The target is an alpha/beta hydrolase from Chlamydiifrater.

Target sequence: MDYSFFRKQIADLDVIMCMGDAGAPVVVMCHGYGACADNFTFLPTSCLIEGVRPTWIFPNGIEAVSDIPSGRAWFPLDVKELDRVMNEYPEEESTECALDLLSCSDLSKAGRVLTGLIKELKSQYSTVIMGGFSQGAIMSAHVGLSAETPPDGLFLFSGAFLGNQKWETYAKTQTKKAPFFLTHGEYDEILPYKLGKRLYSLLNKNGFRGEMYSFPGGHEISQEVIRKMKDYILLWSNSK

Starting minibinder: MFERMLEILRRLRKHLPPPVRRYFSLLILILSNMAPMAEHNPEFEEAVFEQVMKQFERLMERVRRRR

In silico complex, binder last:
């Protein structure tokens, strides 16, 4: 079966869309800082699932990255703080530097738009899965924690917990607790491994069910992660 | 390709003063967010590499111009 991609706007987001079978789940995947929707267009052919052909949606981030044409982001980052994280790695201070990097970030604009996307898709599809890598994983966690109409499953690849009272409150009060698949490289120099563990701990202690897959690698999505994605898409599509 | 370029950029970064080093950190972040996906699509990898190199050149020109 040939995979065709087309561009459209959904809920004020520019997306690349690859249509799947009627009744199959939708999988939304959000890119990392400075990347773009095109980064995930390999997934429809790399994540083939017997008997399940999902619709794939790859939104572009709402912010331009200064000096990087075609580079998109969900929220701006302080490059000086990013540089500090890399300078402190692998020391304990790199985790604190990474928390500083994220602590002044305003996720509200991207959060509203992505929540709107998920709400619109859930009106059309029985199962809507949301995920992302790096900054995209942070946004996916935010939507899963805070939205009145959250995703039905979460892929959280190399993300982080912002560590503020809002996220603690969201996790505690969310009644629709999506299952999740969380991954993080043990030697991640961008978002140190402890940030992934903190996100897992937040989810787990608040009744979200899921797996954390830790691997001996850096800031990356391994082949094993892609293989596990297939299992989770199948599992979550059967849980309707 | 991206993995080797990341190795080179990280080595160079270690020896640079903070104002220039920050641009290398940004480039490393962007490449790190692209490299895992590009491995699965060689045509995409080449196109992204060309765009990133053009952006690196623009960034370095802006750094020189601010002097």
């Amino acid at each position: 079966m040939d995979y065709s991609f087309f561009r459209k706007q959904i809920a004020d987001l520019d997306v690349i869309m690859c249509m799947g079978d009627a009744g199959a789940p939708v999988v939304v995947m959000c890119h990392g800082y400075g990347a773009c929707a095109d980064n995930f267009t390999f997934l429809p052919t790399s994540c083939l699932i017997e008997g399940v052909r999902p619709t794939w949606i790859f939104p572009n981030g709402i912010e331009a990255v200064s000096d990087i044409p075609s580079g998109r982001a969900w929220f701006p980052l302080d490059v000086k703080e990013l540089d500090r994280v890399m300078n402190e790695y692998p020391e304990e201070e790199s985790t604190e530097c990474a928390l500083d990097l994220l602590s002044c970030s305003d996720l509200s604009k991207a959060g509203r738009v992505l929540t709107g996307l998920i709400k619109e898709l859930k009106s059309q599809y029985s199962t809507v899965i949301m995920g992302g890598f790096s900054q995209g994983a942070i946004m996916s966690a935010h939507v899963g924690l805070s939205a009145e109409t959250p995703p039905d499953g979460l892929f959280l690849f190399s993300g982080a917990f912002l560590g503020n009272q809002k996220w603690e409150t969201y996790a505690k009060t969310q009644t629709k607790k999506a299952p999740f698949f969380l991954t993080h490289g043990e030697y991640d120099e961008i978002l140190p491994y402890k940030l992934g563990k903190r996100l897992y701990s937040l989810l787990n202690k608040n009744g979200f069910r899921g797996e954390m897959y830790s691997f001996p690698g850096g800031h990356e999505i391994s082949q094993e992660v892609i293989r596990k994605m297939k299992d989770y898409i199948l599992l979550w599509s059967n849980s309707k | 390709m991206f993995e080797r370029m990341l190795e080179i950029l990280r080595r160079l970064r270690k020896h640079l003063p903070p104002p220039v080093r920050r641009y290398f950190s940004l480039l490393i972040l962007i490449l790190s967010n692209m490299a895992p996906m590009a491995e699965h699509n060689p045509e995409f990898e080449e196109a992204v590499f060309e765009q990133v190199m053009k952006q690196f050149e623009r960034l370095m020109e802006r750094v020189r111009r601010r002097r």

Nothing here comes from a binding experiment; every structure and outcome is a prediction.

By the model's reckoning, the I30V/M34I/F44M variant binds more strongly than the starting design. In the binder's second helix, V30 still meets target G34 and I68, and I34 still meets target A35. In the third helix, M44 keeps target N39 but loses D38. Such similar contacts leave the gain unexplained. All three mutations carry forward as the current lead.

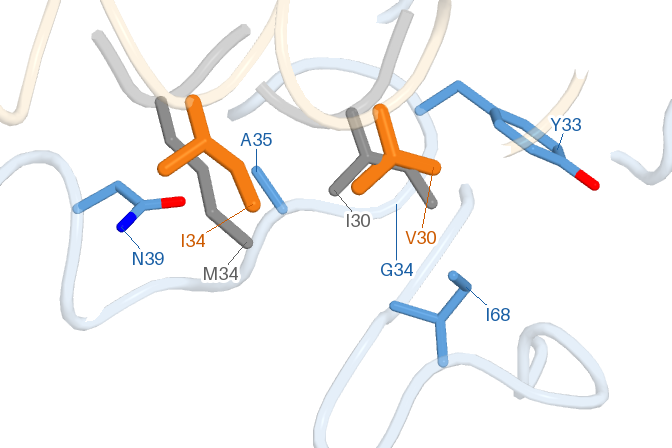
I30V and M34I near target G34, A35 and I68, with old side chains gray, new ones orange and target residues blue. Only one of the repeated predictions is pictured each time, with dashes for its possible hydrogen bonds; the discussion ignores those that don't recur across predictions.

With L29I and P36E applied, predicted binding falls sharply. Second-helix residue 29 trades target Y33 and L82 for I190. Binder P36 rested against target F133 and E220; the glutamate loses F133 and brings its negative charge beside E220, where repulsion is plausible. The lead stays.

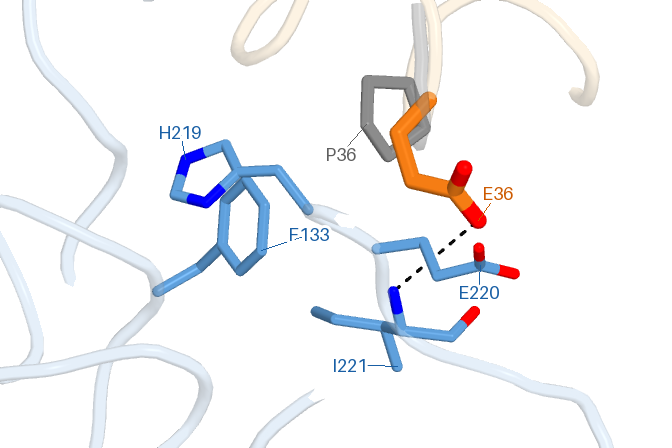
P36E with target F133, H219, E220 and I221.

For the R21D/V30F/H40F variant, the modelled interface binds worse. All three sites lie in the second helix. D21 loses the arginine's salt bridge to target D83. F40 packs more widely on the target but cannot make the histidine's side-chain hydrogen bonds, and those to I221 and Q223 disappear. Binder F30 keeps the valine's partners. Lost polar contacts are the likely cost.

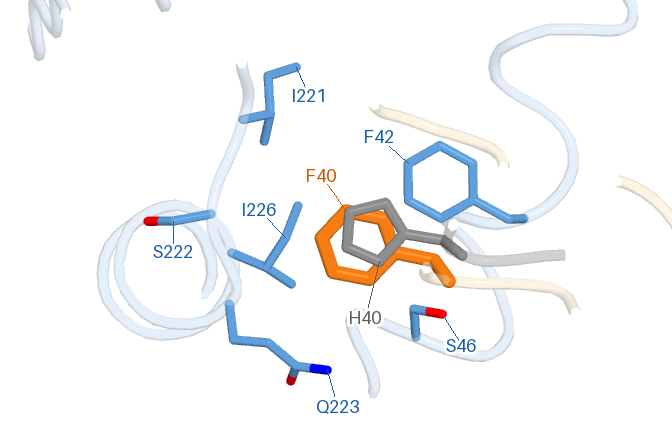
H40F among target F42, I221, Q223 and I226.

Here is how S25T/N41D fares: it is predicted to bind better. Second-helix T25 keeps the hydroxyl and its hydrogen bond to target D83, while its packing shifts from L82 and M86 to V79. Binder loop residue 41 only grazes target F42 either way. The threonine is the more visible change, though its effect is not isolated. Both join the lead.

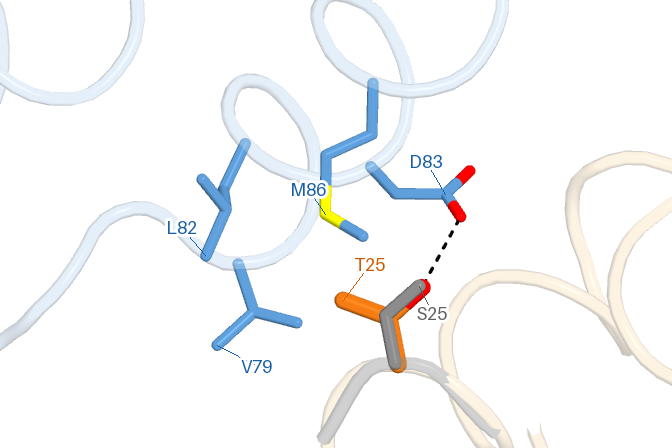
S25T with target V79, L82, D83 and M86.

The model rates V52F/Q55M a stronger binder than the current lead. In the third helix, Q55 only brushed target D67 and P69, whereas M55 lies against I68, a natural hydrophobic partner. Binder residue 52 has no lasting target contact before or after, so any contribution is probably indirect. Both mutations are kept.

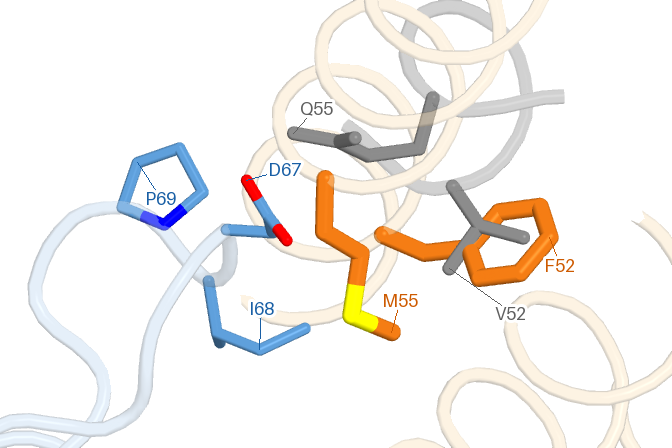
Q55M and V52F with target D67, I68 and P69.

If R21G and H40Q are introduced, binding is expected to go down. Binder G21 gives up the salt bridge to target D83 and the hydrogen bond to N87. Binder Q40 still hydrogen-bonds to the target's I221 backbone and adds a bond to Q223, though the backbone link to S46 goes. The missing arginine seems the likelier cause.

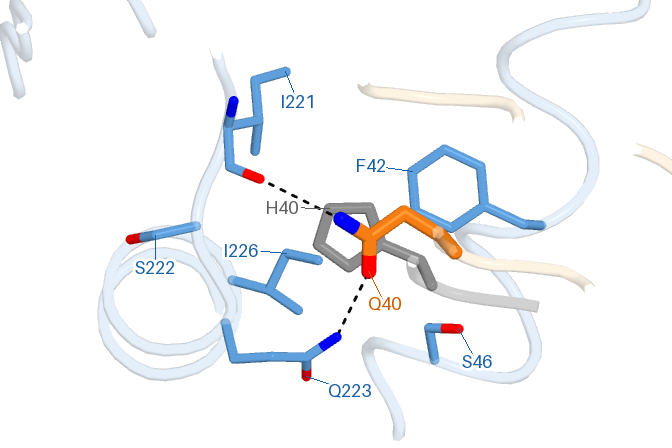
H40Q near target F42, S46, I221 and Q223.

The R21E/L26I interface is computed to bind far worse. Binder E21 makes no stable target contact, as might be expected of an acid near target D83. Second-helix I26 retains the leucine's partners, target I68 and V79, so the contacts point mainly to the charge reversal.

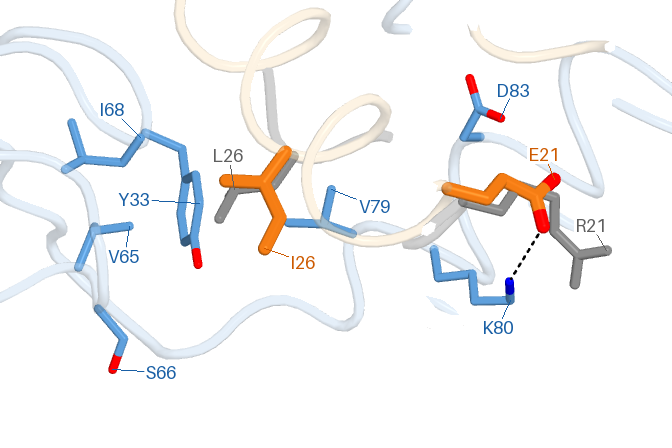
L26I and R21E with target I68, V79, K80 and D83.

As for E3Q/L26F/M37G, the prediction is weaker binding. First-helix residue 3 stays out of contact. The larger binder F26 reaches target V65 as well as I68 and V79. Second-helix G37 abandons the methionine's packing against target N39, F40, F42, F133 and I221. That loss looks large, but this variant cannot separate it from a poor fit at position 26.

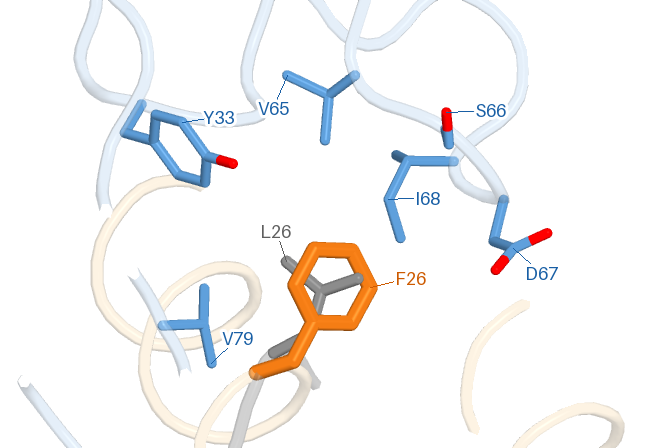
L26F with target V65, I68 and V79.

By the model's estimate, R13G/T25H is a weaker binder than the lead. First-helix R13 formed a salt bridge with target D83, hydrogen-bonded to the D83 backbone and N87, and lay along M86; glycine does none of this. Binder H25 preserves the D83 hydrogen bond and exchanges V79 for M86 and N87, apparently without compensating.

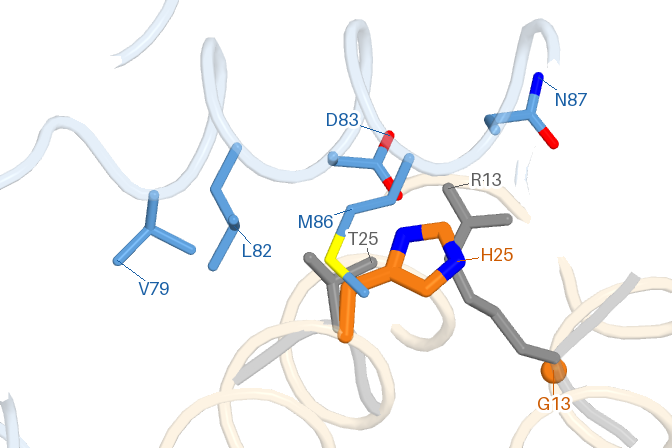
T25H and R13G around target D83, M86 and N87.

With T25F, V30I and E39A applied, predicted binding stays about flat. Binder F25 loses the hydrogen bond to target D83 but adds packing on L82, while I30 keeps the valine's contacts. Second-helix A39 removes a negative charge near target E220 and makes a backbone hydrogen bond to Q223. These effects may cancel, or each may be small. None is adopted.

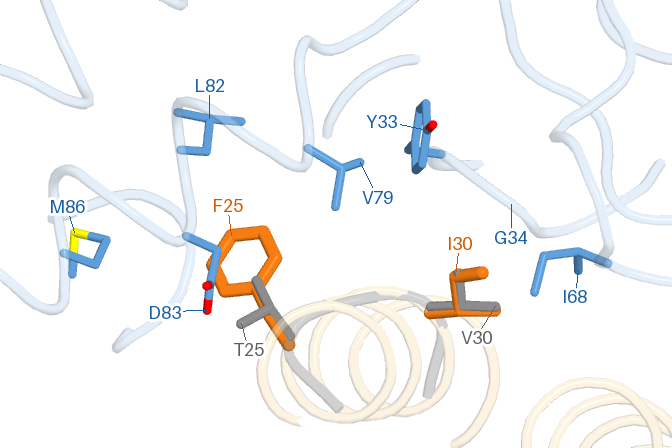
T25F and V30I with target G34, I68, L82 and D83.

For L26I/V48P/Q51M, the modelled interface binds much worse. Binder I26 again keeps its partners. P48 replaces a valine that hardly reached the target, but proline lacks a backbone NH and could distort the third helix. Nearby, M51 loses the glutamine's hydrogen bond to target N39. L26I has now accompanied both this steep drop and an earlier one, so it remains suspect too.

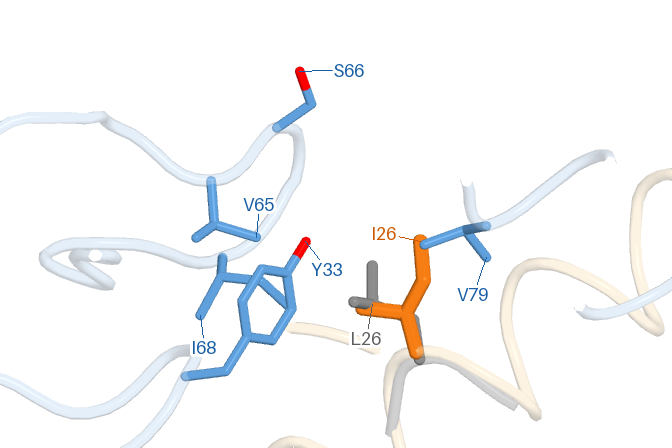
L26I near target Y33, I68 and V79.

Here is the result for R22E/M37G: predicted binding is about the same, and the lead is unchanged. Second-helix residue 22 still touches target K80 and D83, swapping a like-charge encounter with K80 for one with D83. Binder G37 again sheds the methionine's packing. Either M37 matters less than its contacts suggest, or E22 offsets its loss, so the E3Q/L26F/M37G decline cannot simply be blamed on glycine.

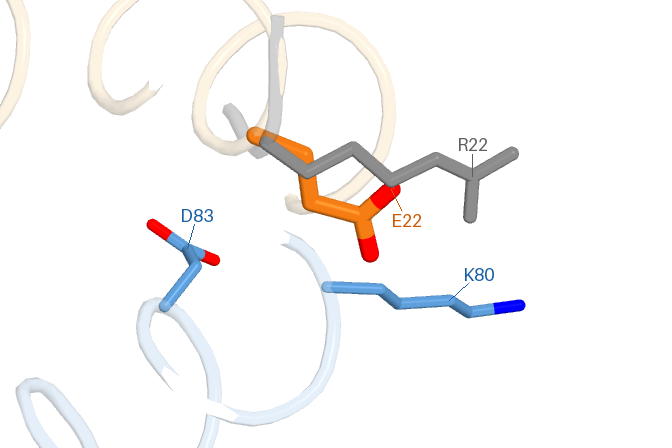
R22E with target K80 and D83.

The model judges Q51P/R62I a far weaker binder. Both third-helix positions lose touch with the target: P51 forfeits the hydrogen bond to N39, and I62 the salt bridge to D67. Proline may also disturb the helix itself.

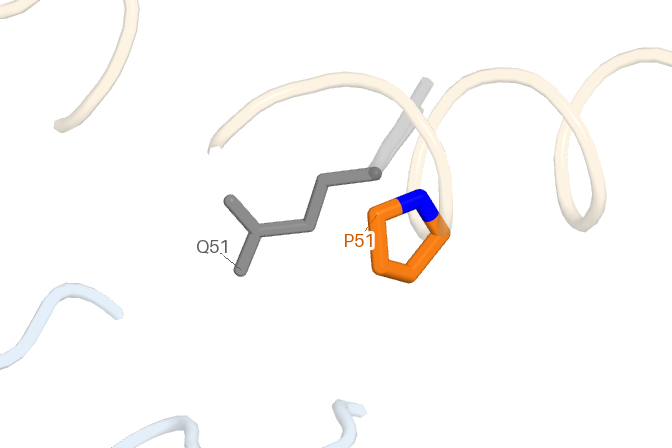
Q51P, with the old binder laid onto the new pose and no target residue close enough to draw.

If R21K, L26W and N33L are applied, binding is expected to plunge. The model cannot place this binder reliably, so its new contacts are unknown. Second-helix N33 had hydrogen-bonded to the target's Y33 backbone, S134 and H219, which a leucine side chain cannot do. Crowding by binder W26, or lysine's shorter reach toward target D83, could contribute.

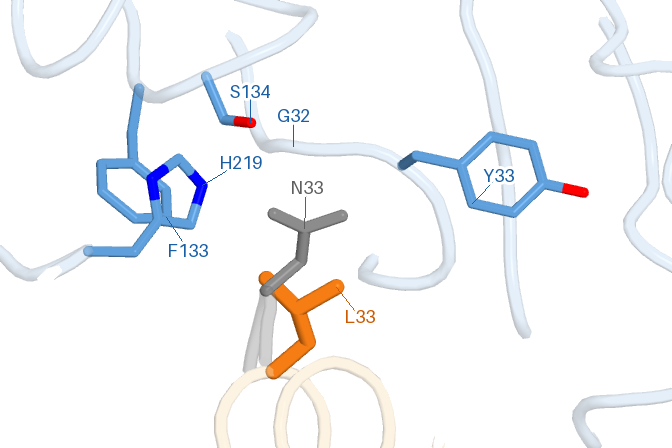
N33L among target G32, Y33, F133, S134 and H219.

For R21Y/P36K, the computed interface is far worse, again with no trustworthy binding arrangement. Binder Y21 cannot form the salt bridge to target D83. K36 might seem to suit target E220, yet variants with either charge here fare badly. The compact proline may simply fit beside target F133, although neither substitution is tested alone.

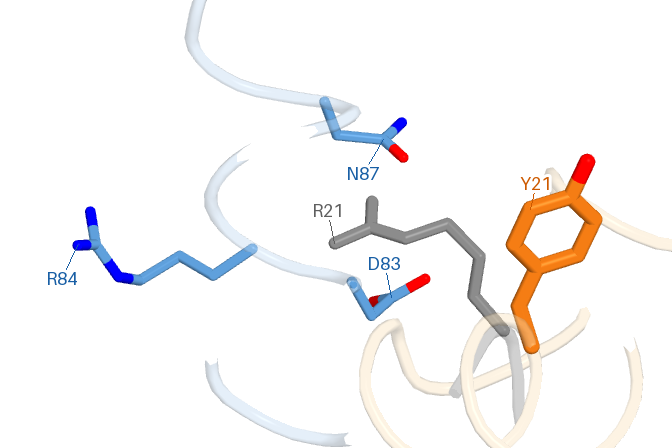
R21Y near target D83, R84 and N87, with the variant laid onto the earlier design's pose.

Turning to M44F/V48Y, the prediction is poorer binding. Restoring binder F44 exchanges target F42 for D38 while keeping N39, and Y48 finds no consistent target contact. Together with the first variant, this suggests that flexible methionine suits position 44, though the tyrosine could be responsible.

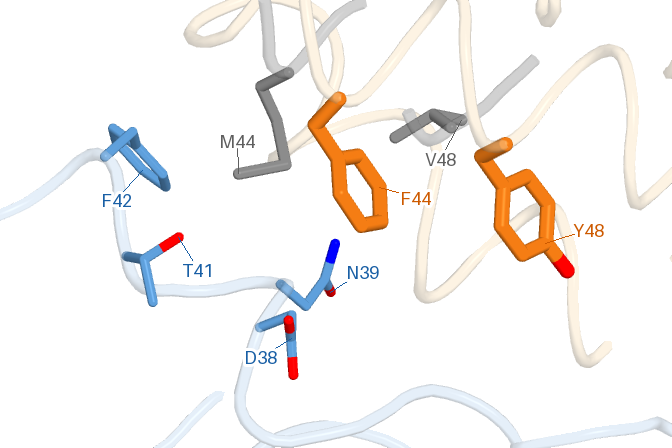
M44F and V48Y with target D38, N39 and F42.

By the model's reckoning, R13F/P18A binds far more weakly than the lead. Binder F13 loses all the arginine's contacts with target D83, M86 and N87, suggesting that bulk cannot replace charge and hydrogen bonding here. Second-helix P18 only skimmed target D83, so any cost of alanine may lie in local backbone shape.

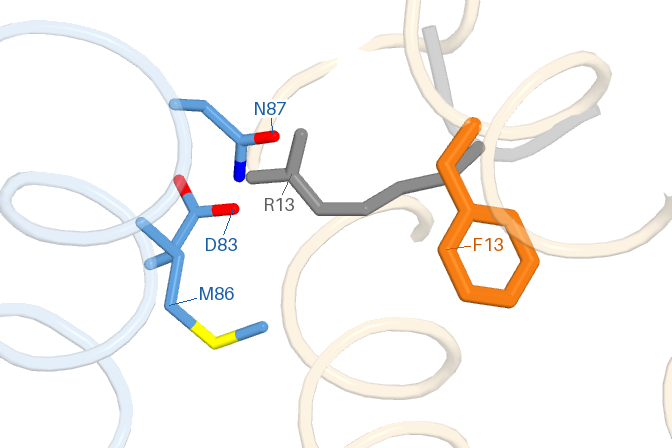
R13F with target D83, M86 and N87.

The best design overall is the lead carrying S25T, I30V, M34I, N41D, F44M, V52F and Q55M. It is predicted to bind far better than the start, with a confidently modelled interface.

Final sequence: MFERMLEILRRLRKHLPPPVRRYFTLLILVLSNIAPMAEHDPEMEEAVFEQFMKMFERLMERVRRRR

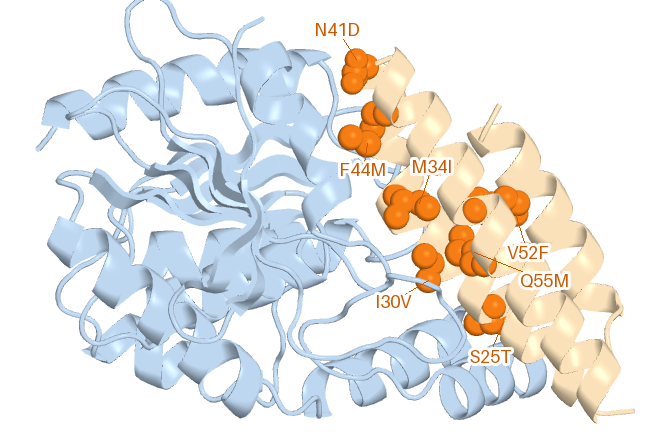
The whole final complex, with the target pale blue, the binder pale orange and side chains that differ from the start as orange spheres.

The predictions favor arginines at binder positions 13 and 21, facing target D83 and N87. Every variant replacing either does worse, though always alongside other mutations. They also favor keeping the polar contacts of binder N33 with target S134 and H219, binder H40 with the target's I221 backbone, binder Q51 with target N39, and binder R62 with target D67.

Between these anchors, the favored side chains are mostly hydrophobic and moderate in size: binder L26, V30 and M55 around target I68, binder L29 against target Y33, binder I34 against target A35, and binder M44 by target N39 and F42. Threonine suits binder position 25, though phenylalanine appears tolerable, and binder M37 may be less essential than its extensive packing implies. The predictions argue against acids at binder position 21, either charge in place of binder P36, prolines within the third helix, and trading hydrogen-bonding side chains at the anchors for nonpolar bulk.